# Side-chain replacements in a minibinder for a MoaD/ThiS family protein

The starting design was a helical minibinder of 67 residues, modelled against a MoaD/ThiS family protein from an Anaerolineae bacterium.

Target: MATVQLNGTLRGAAGLKVVQVDAASDATVADIIERLVVQLPVLTPEVLNDDGKLRSNIAIFRNGRNIRLLDNLQTPVTPDQTLDLFPKIGAYRVFGA

Starting binder: QSPRERRSNELLDEAVGLMNRLFVDKSVSERQKRRLMRRIIRLVKGMNEKDRRIAMFFYLEGAAEFQ

Predicted structure:
């Protein structure tokens, strides 16, 4: 099981702070995101754009390191590692509409 | 996830929320910005190392993009 911490407005959308995601031992960040939105479909519009790709306003950290400094969506995630998902600064939806 | 890890994540979540006010909210006075910054620093002191790295990333990104 991989641990995904939901932060910012993602917590309110999901009603959860932490999600355990059933993923293979060789799963990538991409695999975990796919399983996360299947498990919690309410997160789909928060995390994915209309073409199914990760929204540009979502930051992802593996054990505190931004995946842009790693292998992006192909970054491997082991069961003892944690992903943190955040909306980027300025991307909170409440008064942006 | 240990109680310490959960506590640290709560501090991080609050700190990032305050950073949004600090950087994005145009109505915040200079006095209010100093107060927000002191609060953010206090929250960071309670975090574990992983969460401090995330907090620092958001602070630097916010400062570069909005300040």

The structures and binding effects described here were all inferred by computation, not observed in experiments.

The binder met the target with its first and third helices. On the first, N9, E10 and D13 faced a polar patch around target Q5, N7, R11 and K17. Binder L12 and V16 rested on target F86, and N20 reached the target loop from I89 to Y92. The third helix laid I54, F57, F58 and F66 across a largely hydrophobic surface formed by target F61, F86 and I89, while K50 paired with target D84.

## 1. V16N and R53L

According to the structural model, V16N and R53L together greatly decreased binding, and the variant could not be placed reliably on the target. V16 had rested on target F86, and R53 had hydrogen-bonded to the backbone of target N63. A polar amide suits an aromatic surface poorly, and a leucine side chain cannot hydrogen-bond, so either replacement could have been responsible. The starting design remained the running best.

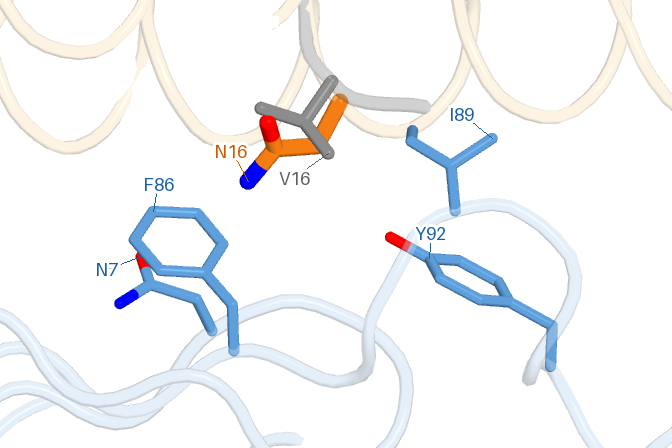
V16N laid onto the earlier design's pose, with the old side chain in gray, the new one in orange and target N7, F86, I89 and Y92 in blue. These views use one predicted model apiece and draw its polar contacts as dashes; a bond that most other predictions lack is treated as absent in the text.

## 2. E10D

In the E10D variant, the binder's predicted hold on the target was stronger. The glutamate on the first helix had formed salt bridges with target R11 and K17 and also leaned against K17. Aspartate kept the salt bridges without that packing. Its shorter side chain may have supplied the same charge with less flexibility to lose on binding. E10D entered the running best.

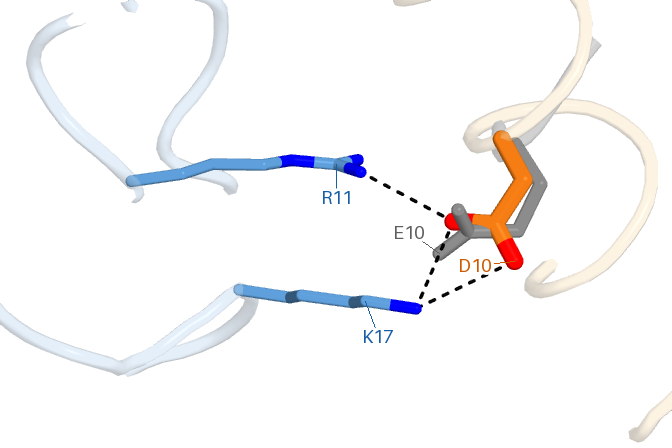
E10D beside target R11 and K17.

## 3. F66L

It would seem that F66L left predicted affinity lower. Near the end of the third helix, the phenylalanine had lain against target I89, whereas leucine found no lasting partner. Binder F58 also lost touch with target A59. Leucine is hydrophobic too, but probably lacked the reach of the ring. F66 stayed.

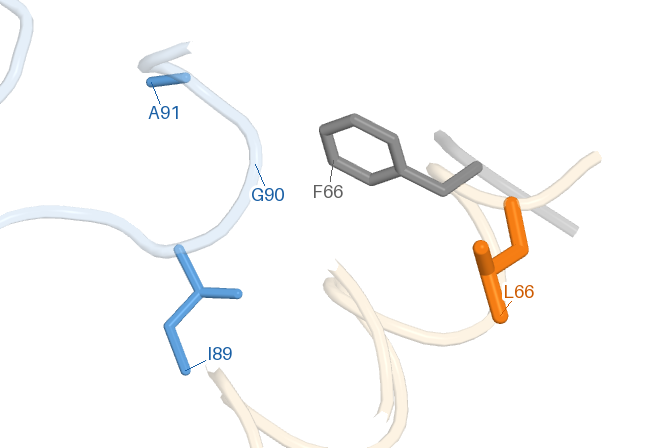
F66L with target I89, G90 and A91.

## 4. F58A

For F58A, the prediction was reduced binding. The ring had sat in the middle of the hydrophobic surface, against target A59, F61, F86 and I89, and alanine only grazed I89. The missing bulk probably left a gap, which a new contact between binder F66 and target G90 did not offset. The replacement was dropped.

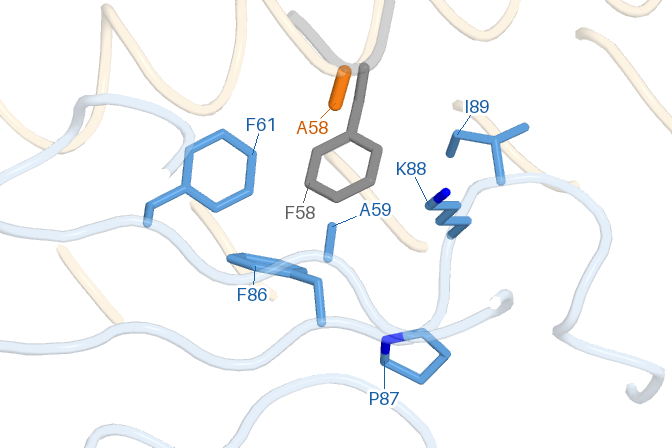
F58A among target A59, F61, F86 and I89.

## 5. D13S

The model indicated that D13S decreased binding. The aspartate had lain against target R11, formed a salt bridge with it and accepted a hydrogen bond from the backbone of target G8. Serine managed only a hydrogen bond to R11. A small, neutral hydroxyl apparently could not do the work of a carboxylate serving both side chain and backbone, and D13 was retained.

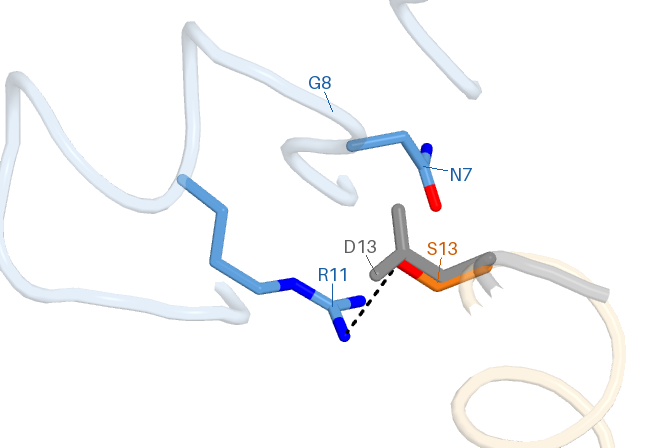
D13S with target N7, G8 and R11.

## 6. F66W

With F66W, the binder's modelled grip was weaker. Tryptophan kept the contact with target I89 and extended to G90. On the first helix, however, N9 lost its hydrogen bonds to target N7 and R11 and settled against K17, while D13 shifted its packing from target R11 to N7. The larger ring may have disturbed the fit elsewhere, so phenylalanine again stayed.

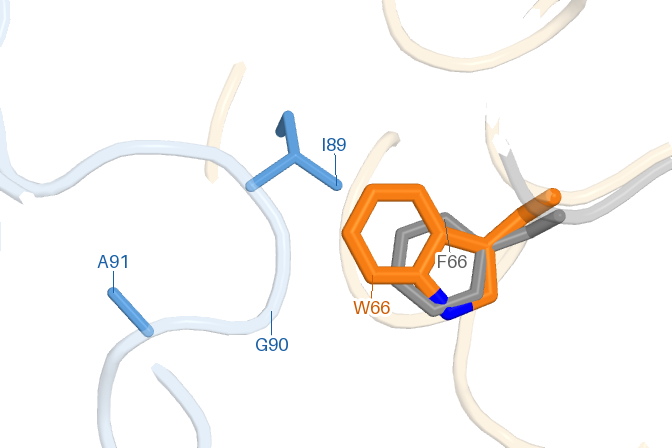
F66W near target I89, G90 and A91.

## 7. M19I

M19I appeared to leave predicted affinity about where it was. Methionine and isoleucine alike only brushed target I89 from the first helix, although binder F58 lost its contact with target A59. Exchanging hydrophobic side chains at such a marginal position probably changed little. The running best kept M19.

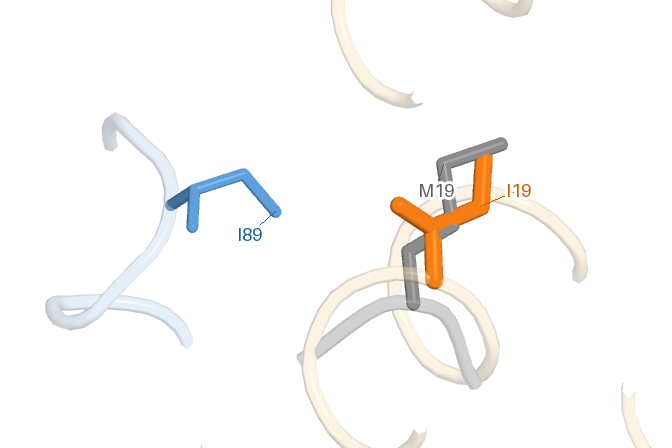
M19I beside target I89.

## 8. F23N

The prediction for F23N was sharply reduced binding. F23 had made only glancing contact with target I89, and asparagine made no persistent contact, but the whole binder shifted. Its F58 and F66 lost target A59 and I89, respectively. Binder K50 moved from target G64 to T82, and R53 moved against G64. The ring may have supported the binder's own packing or orientation, since its direct contact hardly explained so large an effect. F23 was kept.

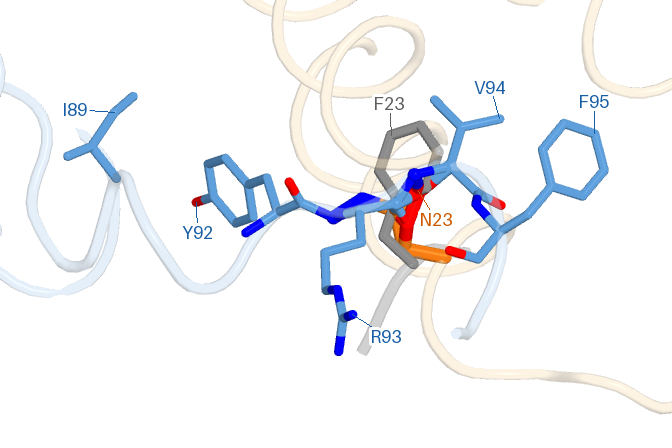
F23N with target I89, Y92, R93, V94 and F95.

## 9. Q1Y

According to the model, Q1Y decreased binding. In the running best, the N-terminal glutamine only skimmed target Q5 and V18. Tyrosine lay across target T3, Q5 and V18 and hydrogen-bonded to Q5, while binder F58 lost target A59. These contacts did not explain the decline, since the terminus itself touched more of the target. Q1Y was discarded.

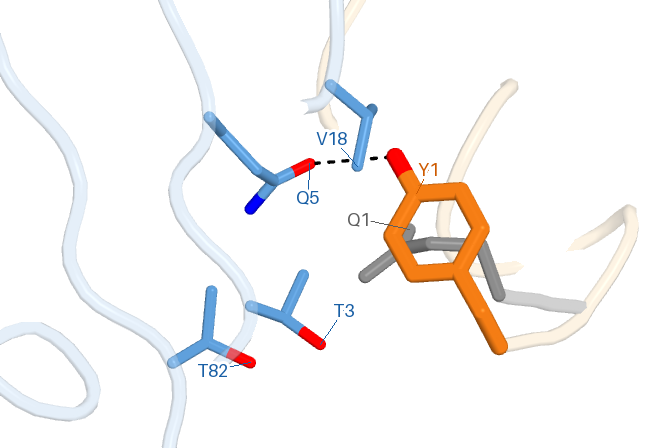
Q1Y with target T3, Q5, V18 and T82.

## 10. Q1P and N20E

In the variant carrying Q1P and N20E, the predicted hold was stronger. Proline settled against target T3 and V18. At position 20, glutamate preserved the asparagine's hydrogen bond to the backbone of target G90 and lay against G90 and Y92 instead of I89.

Binder R6 came to rest on target K17 and V18, close to the like charge of R11. Meanwhile, N9 lost its hydrogen bonds to target N7 and R11, and D10 its salt bridge to K17. The new packing may have outweighed those losses, though neither replacement could be credited alone. Both joined the running best.

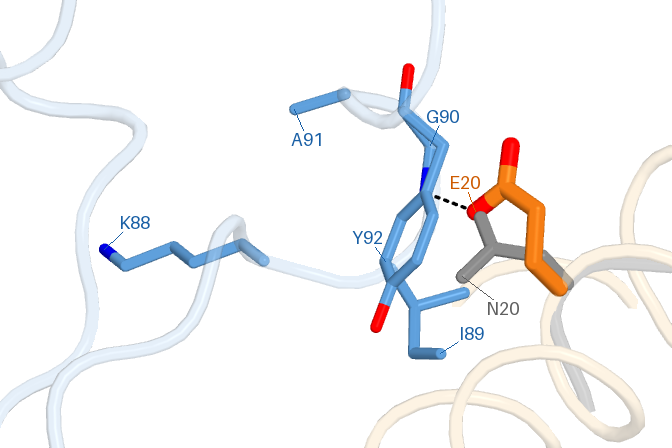
N20E along the target loop from K88 to Y92.

## 11. E20L and R53Y

It would seem that E20L with R53Y left predicted affinity far lower, and no dependable binding arrangement emerged. E20 and R53 had hydrogen-bonded to the target backbone at G90 and N63, respectively. Leucine could not make such a bond, and tyrosine differs from arginine in shape and charge. R53 had also changed in round 1, but never alone, so its share remained uncertain. Neither replacement was kept.

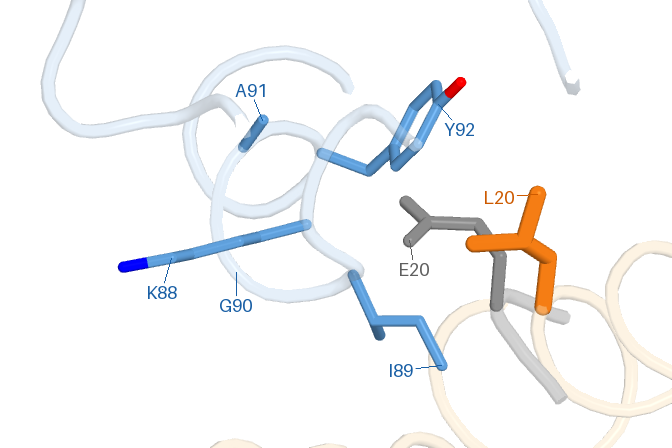
E20L beside target K88, I89, G90, A91 and Y92.

## 12. I54N

For I54N, the computed result was much poorer binding. The isoleucine on the third helix had nestled among target F61, G64, D84 and F86. Asparagine kept only the packing against F61 and hydrogen-bonded to the backbone of G64. Binder K50 lost its salt bridge to target D84 and N9 left target Q5, although D10 regained target K17. A polar group was probably a poor substitute for hydrophobic bulk between the aromatic rings. I54 stayed.

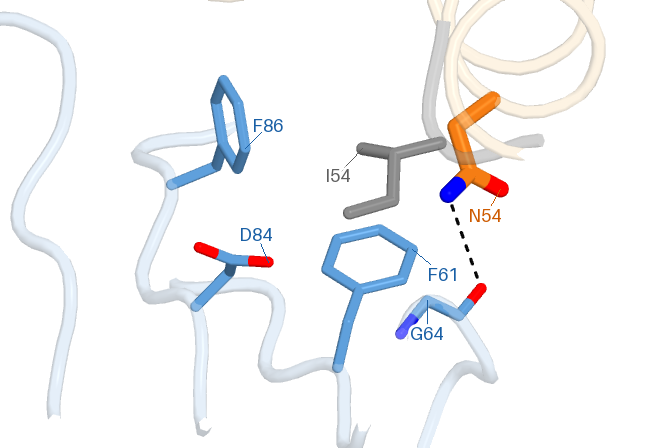
I54N among target F61, G64, D84 and F86.

## 13. D13E

The structural model had D13E greatly decreasing binding. Glutamate preserved the aspartate's contacts with target N7, G8 and R11 and added a salt bridge to K17. Binder E20 gained target I89, but R6 lost target K17 and V18, and V16 lost target Y92. The extra methylene may have nudged the first helix out of its close fit. The running best was unchanged.

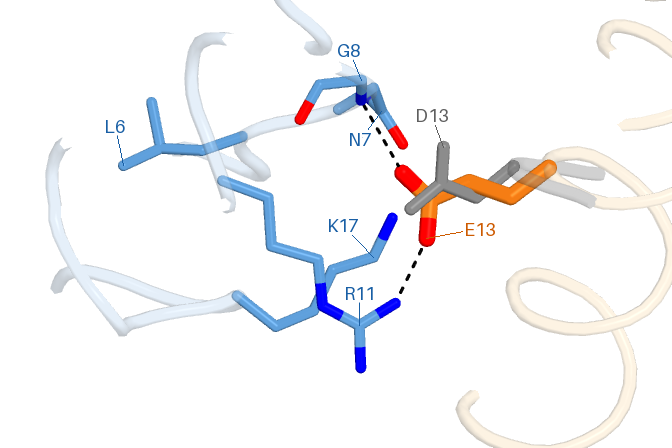
D13E with target L6, N7, G8, R11 and K17.

## 14. D10P

In the D10P variant, the predicted hold was far weaker. The salt bridge to target R11 disappeared, and proline made no stable contact. Binder R6 also drew away from target K17 and V18, though N9 gained a hydrogen bond to target Q5. Besides removing the charge, proline probably distorted the helix, as it lacks a backbone amide hydrogen. D10 was retained.

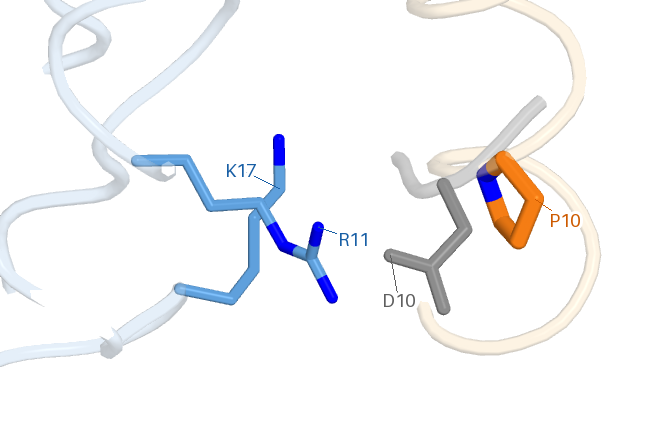
D10P near target R11 and K17.

## 15. V24N and F57V

V24N and F57V together appeared to leave predicted affinity much lower. Position 24 only grazed target I89 and G90 with either side chain. At position 57, the ring had spanned target F61 and N66, whereas valine reached only F61. Binder F23 and F58 also lost target I89 and A59, respectively. The smaller side chain at 57 was a plausible cause, but its effect was not isolated. Both replacements were dropped.

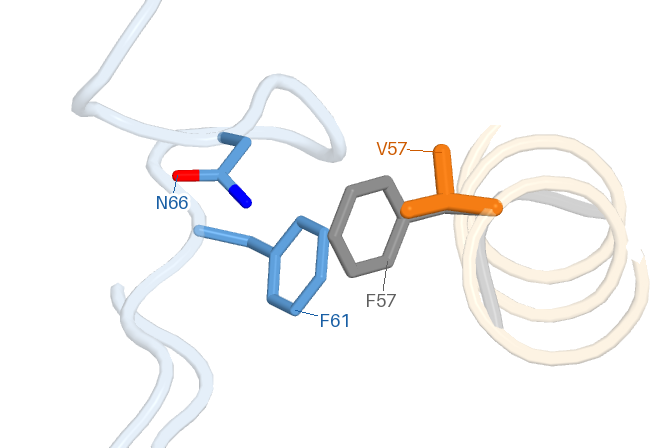
F57V with target F61 and N66.

## 16. F58M

The prediction for F58M was enhanced binding. Methionine kept the ring's contacts with target F61, F86 and I89 and gave up A59. Unlike the alanine of round 4, it was long enough to span the site, and its flexibility may have allowed an easier fit than the rigid ring. F58M entered the running best.

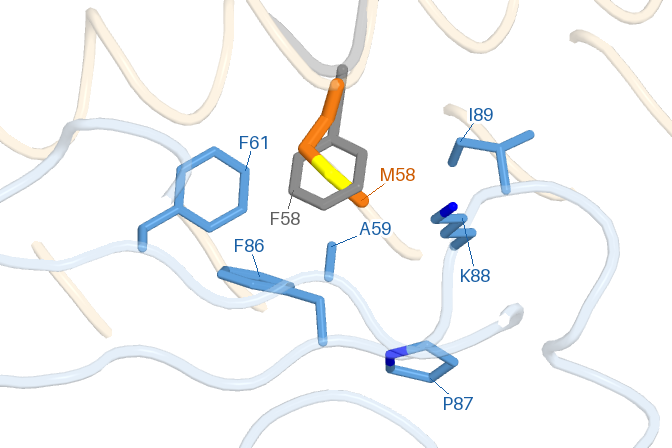
F58M among target A59, F61, F86 and I89.

## 17. D13E

According to the model, D13E decreased binding with M58 in place, though less severely than in round 13. Glutamate again kept target N7, G8 and R11 and added a salt bridge to K17. Binder F57 gained target L69, but R6 lost target V18 and K50 lost target G64. The longer side chain again seemed to cost packing elsewhere, and D13 stayed.

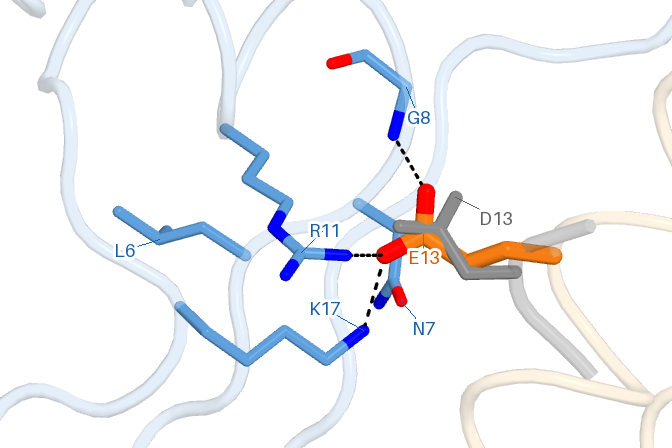
D13E in the M58 design, with target L6, N7, G8, R11 and K17.

## What the predictions favored

The best design overall came from round 16 and carried Q1P, E10D, N20E and F58M. It was predicted to bind far better than the start, with a confidently modelled interface.

Final binder: PSPRERRSNDLLDEAVGLMERLFVDKSVSERQKRRLMRRIIRLVKGMNEKDRRIAMFMYLEGAAEFQ

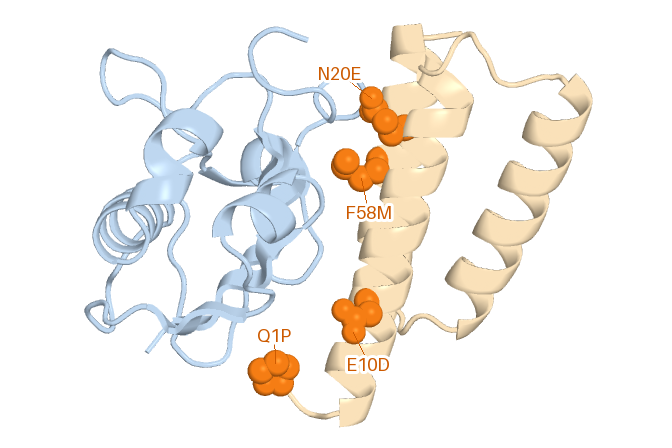
The final complex, with the target in pale blue, the binder in pale orange and side chains that differ from the start as orange spheres.

The predictions favored hydrophobic coverage of target F61, F86 and I89, supplied by binder L12, V16, I54, F57 and M58. Isoleucine did much better than asparagine at 54, and methionine beat phenylalanine at 58, where alanine fell short. At the edge, phenylalanine was preferred to asparagine at 23 and to both leucine and tryptophan at 66.

Facing target R11, the models favored short acidic side chains, with aspartate at binder positions 10 and 13. The final design also had backbone hydrogen bonds from E20 to target G90 and from R53 to target N63, and a salt bridge from K50 to target D84. Support for P1, V16, E20, R53 and F57 came only from paired replacements, and L12 and K50 were never varied.

The predictions argued against small or polar side chains on the hydrophobic face, proline at position 10, and either lengthening or neutralizing D13. They also cautioned against adding contacts for their own sake, since Y1, E13 and W66 each touched more of the target yet were predicted to bind less well.